The target is a Transposase IS4-like domain-containing protein from Sulfolobaceae.

Target sequence: MLLLAFVTQVNGMTKDEVVKALVEQVVAMGFKVRLMTLDAGFYTIDVLNFVSQFKYVIAVPVGDVKVYEEFDGEYETNSKRHRRDEQVKFRLLVYSKEKVRRKKRTLVYFARATNLDLPKGRC

Starting nanobody, numbered sequentially rather than by an antibody scheme: QVQLQESGGGLVQSGGSLRLSCAASRNISSLDVMGWYRQAPGNQRELVASIYSKGFIAYVDSVKGRFTISRDIAENTVYLQMNSLNPEDTAVYYCKGERFGFPGDIEYWGKGTQVTVSS

Here is the predicted structure of the unmutated complex.
């Protein structure tokens, strides 16, 4: 079974509504959701609030969290951009990868939001 | 450790209703998901309905619109209201609770309660 569920995003559907619809379809077929992995397009407050009741990993644009070092710890969303009742906490993982371009070493960072209790390298 | 005990099963005619209860020995708010499963003779145990820690609810297609899962956190109890029952709903119904973890979830199961729907 290559694809068990599909949701066409219709104009006006929020990202959390898409995720909810996918979970409902998966369960409707008799499957249990054990882990959700979502790309950075789903990094929103509403998705974070919804998926917190499941195991999840969501890609995070590093520019949104601005943590440019290896990191593993609690993160709370920016209070200046969000009202206090819209802030969420999650485990932020930031990884680095060395790239050599034109004889110069550079570090590229990528980040994940998760509630898994696994070592960073397994997320 | 959480102990789960189902009640409310029995014999009912087609079209009838039953309400199952699942009493937990400890605070159900410590569980990440609770749900109902059923197993008919000769079949594998299958999911019926789930309720997650923040109240998200999902059903298998065969019971949508007929069954309603709910919970009372203060009473440490999860319910399954089963309406418009038909003989295909005949099974042993099990309550399940889970705490998520790795490598695997910690699962708690009740003993099961028989539901028999006669034609």
């Amino acid at each position: 079974m290559l694809l068990l569920a599909f949701v066409t995003q219709v104009n006006g559907m929020t990202k959390d509504e898409v995720v909810k619809a996918l979970v409902e379809q998966v369960v409707a077929m008799g499957f249990k959701v054990r882990l959700m992995t979502l790309d950075a397009g789903f990094y929103t407050i509403d998705v974070l609030n919804f998926v917190s009741q499941f195991k999840y990993v969501i890609a995070v644009p590093v520019g949104d969290v601005k943590v440019y070092e290896e990191f593993d710890g609690e993160y709370e969303t920016n209070s200046k951009r969000h009202r206090r009742d819209e802030q969420v906490k999650f485990r932020l993982l930031v990884y680095s990868k060395e790239k050599v371009r034109r004889k110069k070493r550079t570090l590229v960072y990528f980040a994940r939001a998760t509630n898994l209790d696994l070592p960073k390298g397994r997320c | 450790q959480v102990q789960l005990q189902e009640s409310g099963g029995g014999l009912v005619q087609s079209g009838g209703s039953l309400r199952l209860s699942c009493a937990a020995s400890r605070n159900i708010s410590s569980l990440d998901v609770m749900g109902w499963y059923r197993q008919a003779p000769g079949n594998q145990r299958e999911l019926v309905a789930s309720i997650y820690s923040k109240g998200f609810i999902a059903y298998v297609d065969s019971v949508k619109g007929r069954f309603t899962i709910s919970r009372d956190i203060a009473e440490n109890t999860v319910y399954l209201q089963m309406n418009s029952l038909n003989p295909e709903d005949t099974a042993v119904y099990y309550c399940k609770g889970e705490r998520f973890g790795f490598p695997g979830d910690i699962e708690y199961w009740g003993k099961g309660t028989q539901v028999t729907v006669s034609s």

All structures and outcomes here are computed predictions, untested by experiment.

## Mutant 1: Lys54→Leu and Tyr59→Asn

Both substitutions are in the binder's CDR2. Lys54 hydrogen-bonds to target Ser52 and lies against Gln53, while Tyr59 only grazes target Val27 and Ala28. The mutant ranks worse, so the starting sequence remains the working design. Leu54 keeps the backbone hydrogen bond to target Gln53 but merely rests against Ser52, and binder Asp61 loses its hold on target Ala28. The lost hydrogen bonds may be the cost, though either substitution could be responsible.

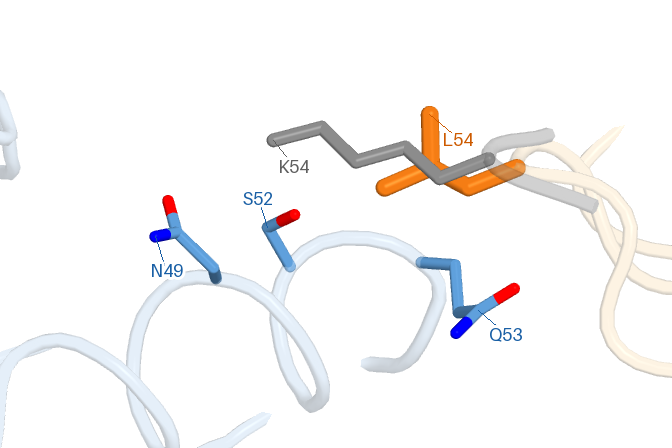
Lys54→Leu, with the old side chain gray, the new one orange, and target Asn49, Ser52 and Gln53 blue. Throughout, dashed lines are the polar contacts of just the one model drawn; the description keeps to bonds found in a majority of the models.

## Mutant 2: Arg99→Ile

Arg99, in CDR3, has no lasting contact with the target. Isoleucine ranks about the same and is not kept. Nearby, binder Gly101 moves its backbone hydrogen bond from target Lys55 to Arg34, and binder Asp105 loses its salt bridge to Lys55. Ile99 itself stays out of the interface, which probably explains the indifference.

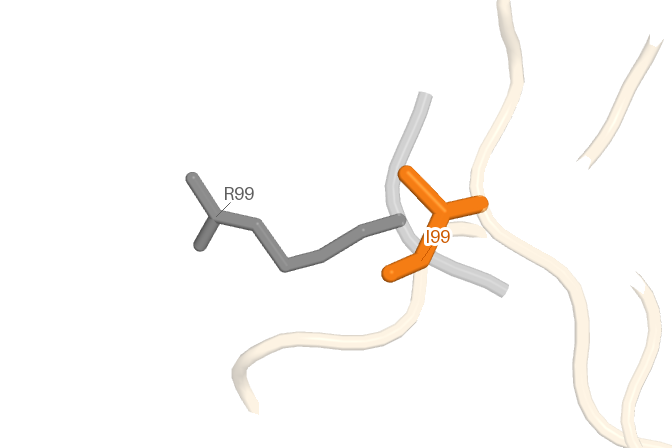
Arg99→Ile, with no target residue near enough to draw.

## Mutant 3: Val33→Asp

Val33 sits in CDR1 and makes no consistent contact with the target. The calculation favors aspartate, and this mutant becomes the working design. Asp33 forms a salt bridge with target Lys32, and binder Glu98 gains one with target Arg34. The likely benefit is a negative charge within reach of a basic target loop, to which valine offers nothing.

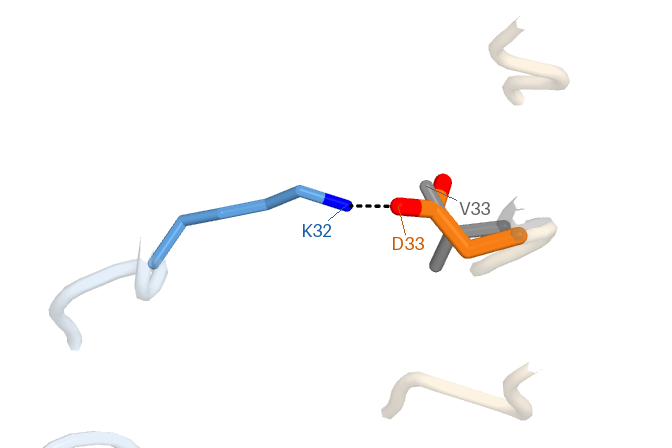
Val33→Asp beside target Lys32.

## Mutant 4: Ser53→Met and Glu107→Thr

In the working design, Ser53 of CDR2 brushes target Gln53, and Glu107 of CDR3 forms a salt bridge with target Arg34. The pair is disfavored and dropped. Met53 only skims target Ser52 and Gln53, while Thr107 has no regular partner. Giving up an acid beside the basic loop is a plausible cause, although the methionine is not tested separately.

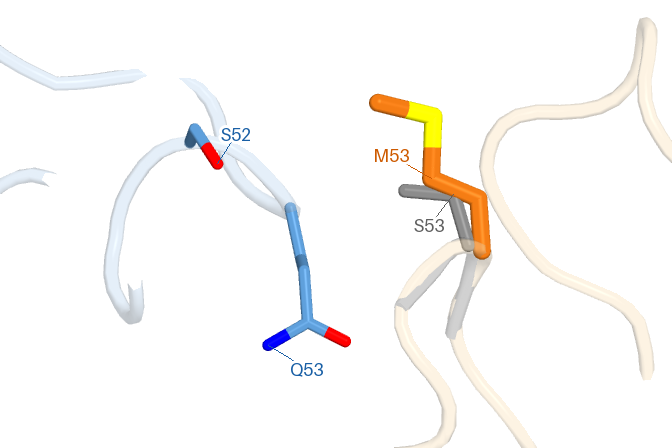
Ser53→Met near target Ser52 and Gln53.

## Mutant 5: Ile57→Thr and Phe102→Arg

Ile57 in CDR2 does not engage the target, and Phe102 in CDR3 makes only glancing contact with target Asp117. This mutant ranks better, and both substitutions join Asp33 in the working design. Arg102 forms a salt bridge with target Asp117, hydrogen-bonds to its backbone, and lies against both it and Leu118. Thr57 finds no partner. The contacts point to the arginine, whose long, charged side chain suits an acidic site, but the gain belongs to the pair.

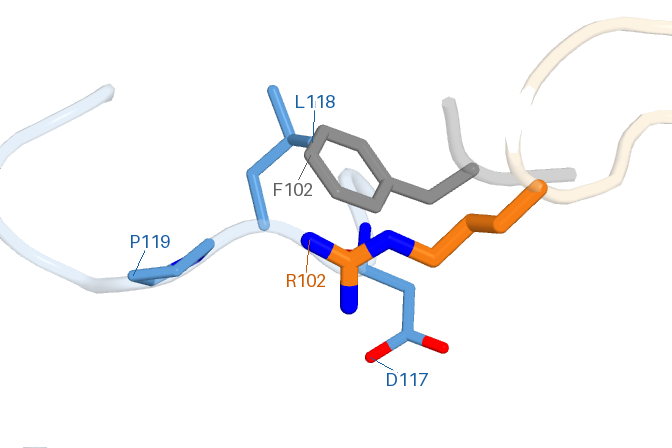
Phe102→Arg with target Asp117, Leu118 and Pro119.

## Mutant 6: Phe56→Asp and Arg102→Gln

Phe56 of CDR2 covers a helical surface made of target Lys20, Val23, Glu24 and Phe50, and binder Arg102 pairs with target Asp117. The ranking hardly moves, and the working design stands. Asp56 touches target Phe50 and hydrogen-bonds to Gln53, while Gln102 retains only the contact with target Leu118. The contacts do not readily explain why so much can go at so little cost; one substitution may offset the other.

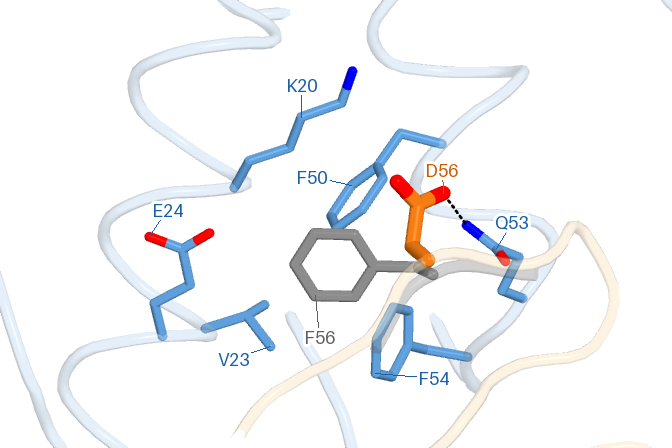
Phe56→Asp among target Lys20, Val23, Glu24, Phe50, Gln53 and Phe54.

## Mutant 7: Ala58→Arg and Asp105→Asn

Ala58 of CDR2 rests on target Val27, and Asp105 of CDR3 forms salt bridges with target Arg34 and Lys55. The calculation strongly disfavors the mutant, which is discarded. It cannot be placed reliably on the target, so there are no new contacts to read. Arginine may be too bulky and polar beside Val27, and asparagine lacks the charge for those salt bridges; either could do the damage.

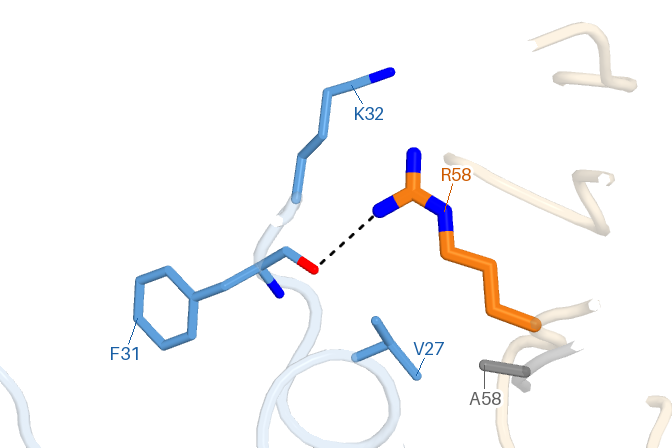
Ala58→Arg with target Val27, Phe31 and Lys32.

## Mutant 8: Tyr52→Asn and Tyr59→Trp

Within CDR2, Tyr52 lies against target Gln53 and Phe54, whereas Tyr59 just reaches target Val27 and Ala28. Together the substitutions rank far worse, and neither is kept. No trustworthy binding geometry emerges. Asparagine probably cannot replace the broad packing surface of the ring at 52, though a bulky tryptophan at 59 may also interfere.

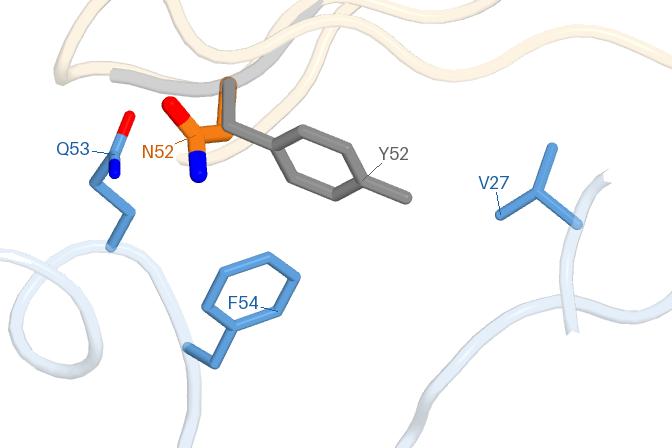
Tyr52→Asn laid onto the working design's pose, with target Val27, Gln53 and Phe54.

## Mutant 9: Lys54→Arg

Binder Lys54 hydrogen-bonds to target Ser52 and, through its backbone, to Gln53. Arginine comes out about level, so lysine stays. Arg54 preserves the Gln53 contacts and bonds to the backbone of target Asn49 in place of Ser52. One long hydrogen-bond donor seems to serve as well as another along this helix.

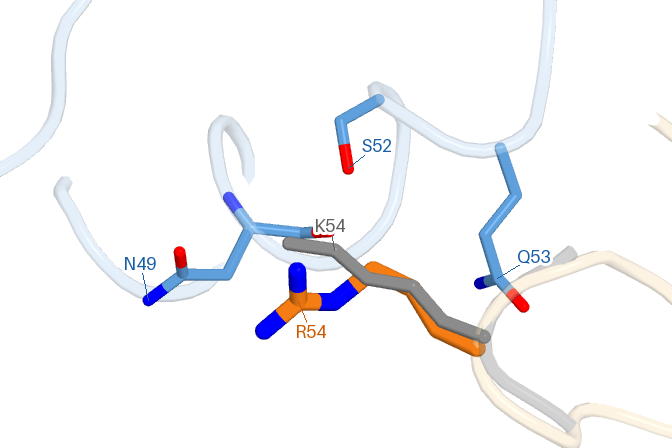
Lys54→Arg alongside target Asn49, Ser52 and Gln53.

## Mutant 10: Asp33→Val

This substitution restores the starting residue in CDR1, where Asp33 pairs with target Lys32. The reversion is disfavored, and Asp33 is retained. Val33 makes no lasting contact, and binder Glu98 loses its salt bridge to target Arg34. Binder Asp105 picks up target Lys32, apparently without making up the difference. This mirrors mutant 3 and supports the value of an acid here.

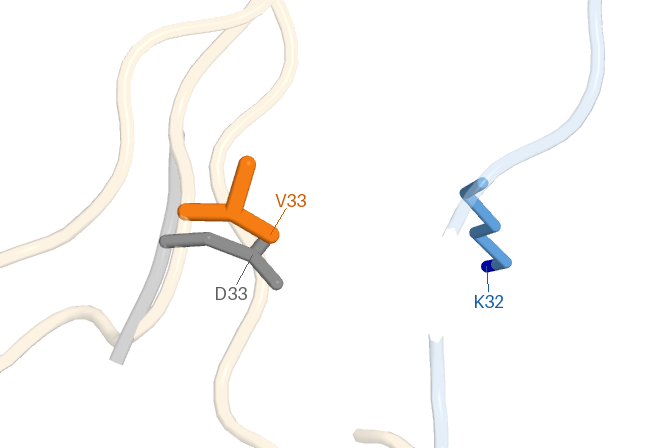
Asp33→Val beside target Lys32.

## Mutant 11: Lys54→Thr and Arg102→Val

Binder Lys54 bonds to target Ser52, and binder Arg102 to target Asp117. With both replaced, the mutant ranks worse and is set aside. Thr54 hydrogen-bonds to target Gln53 but not Ser52, and neighboring Gly55 loses its backbone bond to Gln53. Val102 touches Asp117 with no polar interaction. Short, branched side chains may serve these polar sites poorly, but their separate effects are unknown.

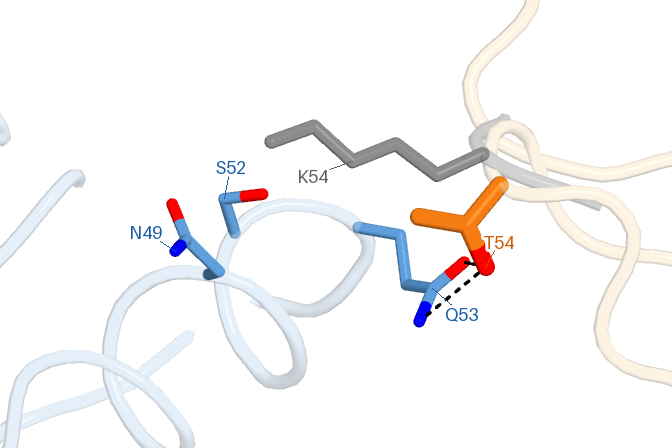
Lys54→Thr with target Asn49, Ser52 and Gln53.

## Mutant 12: Tyr52→Phe and Ala58→Ile

In CDR2, Tyr52 contacts target Gln53 and Phe54, and Ala58 meets target Val27. The combination is heavily disfavored, leaving the working design unchanged. The binder shifts on the target, with Phe52 now also reaching Val27 and Ile58 spreading over Val23, Glu24 and Val27. Binder Phe56 loses target Val23 and Glu24, and binder Asp33 loses its salt bridge, although others form. Isoleucine may wedge the surfaces out of register, but the missing tyrosine hydroxyl could also matter.

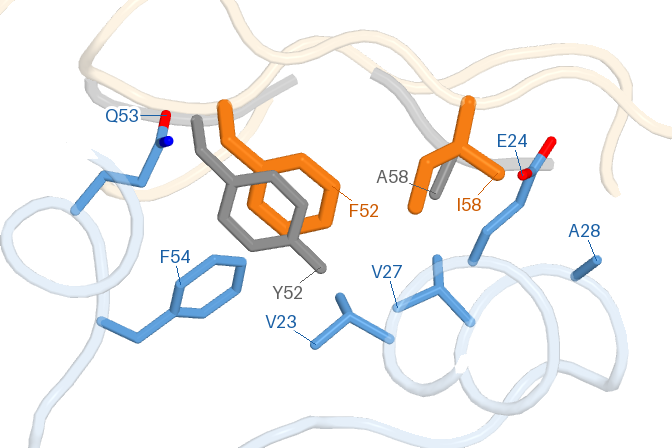
Tyr52→Phe and Ala58→Ile with target Val23, Glu24, Val27, Ala28, Gln53 and Phe54.

## Mutant 13: Tyr59→Phe

Binder Tyr59 lies at the fringe of the interface, by target Val27 and Ala28. Removing its hydroxyl leaves the ranking essentially unchanged, and tyrosine stays. Phe59 makes the same faint contacts, suggesting that the hydroxyl contributes little.

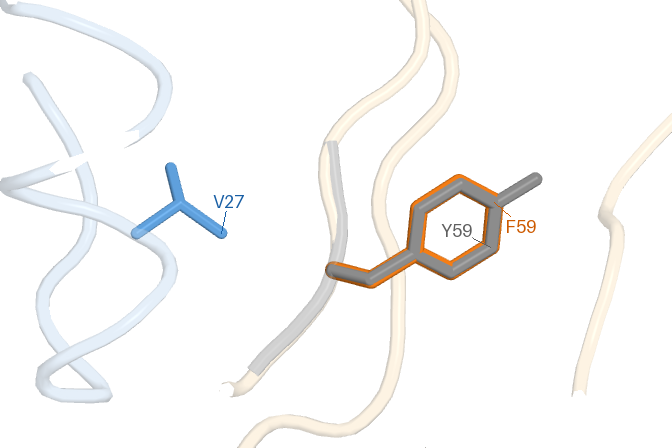
Tyr59→Phe near target Val27.

## Mutant 14: Ala58→Ser

The methyl group of binder Ala58 sits against target Val27, and serine adds a hydroxyl to it. The mutant ranks far worse and is not carried forward. Ser58 still meets Val27, while over in CDR3, Arg102 loses its hydrogen bond to the backbone of target Asp117 and its contact with Leu118. Burying a hydroxyl against a hydrophobic side chain may be costly, though the contacts alone do not explain so large a drop.

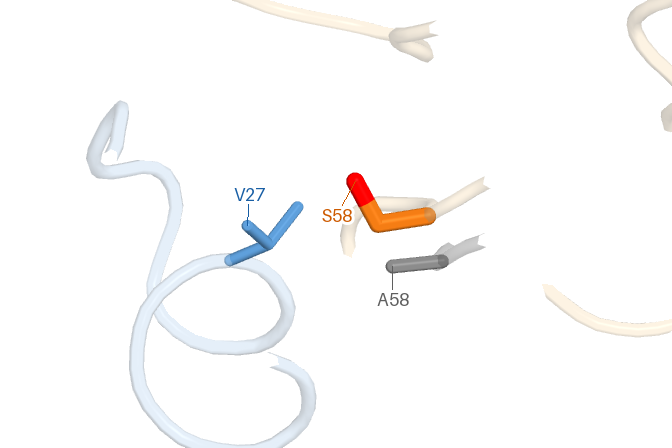
Ala58→Ser beside target Val27.

## Mutant 15: Tyr59→Met

Here a flexible side chain replaces the ring of binder Tyr59, which lightly brushes target Val27 and Ala28. The calculation shows no real preference, so the working design is unaltered. Met59 skims the same residues, and this peripheral position appears not to need an aromatic ring.

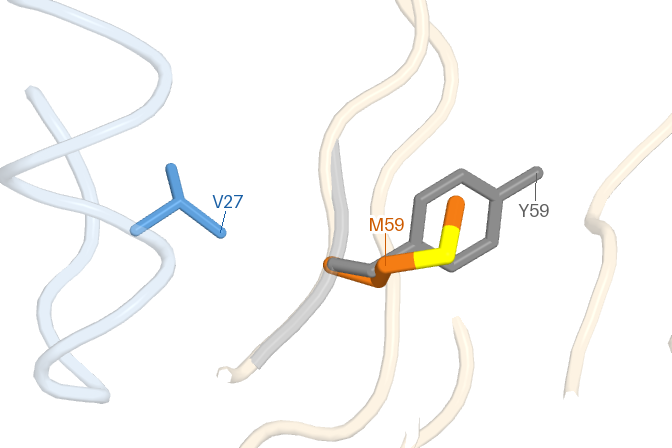
Tyr59→Met near target Val27.

## Mutant 16: Asp32→Ser and Ala58→Phe

Binder Asp32, in CDR1, is in marginal contact with target Gln53, and binder Ala58 rests on target Val27. This pair is strongly disfavored and is dropped. Ser32 remains marginal and Phe58 still contacts Val27, so the contacts reveal little. Given the other substitutions at 58, crowding by the ring is the likelier cause, although losing the acid at binder position 32 may contribute.

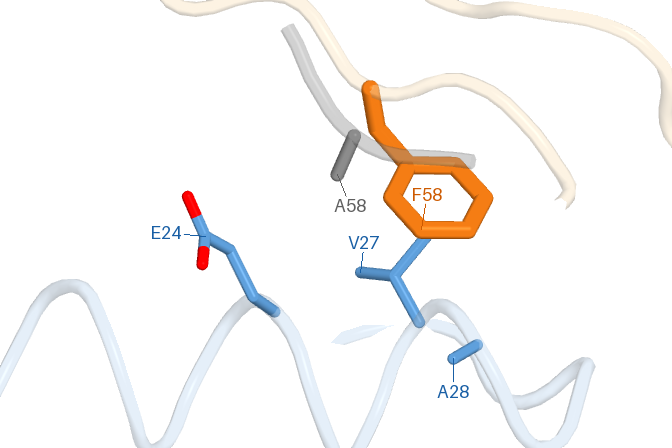
Ala58→Phe with target Glu24, Val27 and Ala28.

## What this target wants from a binder

The best design is mutant 5, carrying Val33→Asp, Ile57→Thr and Phe102→Arg. It ranks far better than the start, and its interface is predicted with moderate confidence.

Final sequence: QVQLQESGGGLVQSGGSLRLSCAASRNISSLDDMGWYRQAPGNQRELVASIYSKGFTAYVDSVKGRFTISRDIAENTVYLQMNSLNPEDTAVYYCKGERFGRPGDIEYWGKGTQVTVSS

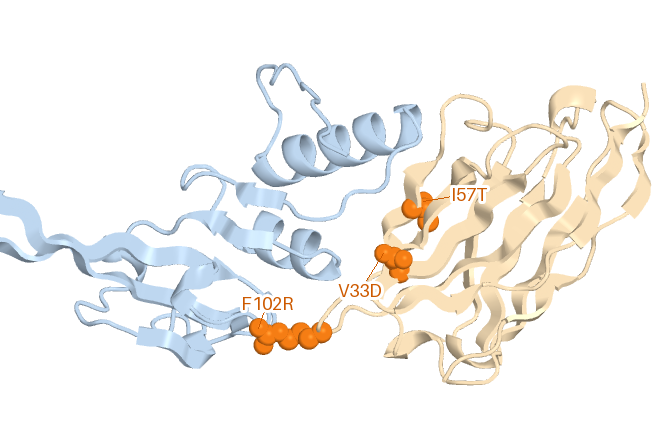
The final complex, with the target pale blue, the binder pale orange, and side chains that differ from the start as orange spheres.

The predictions favor acidic side chains facing target Lys32, Arg34 and Lys55. Binder Asp33 is the clearest case, tested alone in both directions, and Glu98 and Asp105 complete the modelled network. At binder position 102, arginine complements target Asp117, although its gain comes together with Thr57, and a mutant with Gln102 and Asp56 ranks about as well.

Against the target's helices, the predictions favor keeping CDR2 close to its original form: a small, nonpolar alanine at 58 and, on less direct evidence, tyrosine at 52 and a long hydrogen-bond donor such as lysine or arginine at 54. Binder Phe56 packs broadly but is not shown to be essential. Position 59 accepts phenylalanine or methionine, and 99 accepts isoleucine.

The main thing to avoid is added bulk or polarity opposite target Val27, since every mutant that alters binder Ala58 ranks far worse, even with serine alone. Mutants that remove a binder acid paired with the target's basic loops are also consistently disfavored.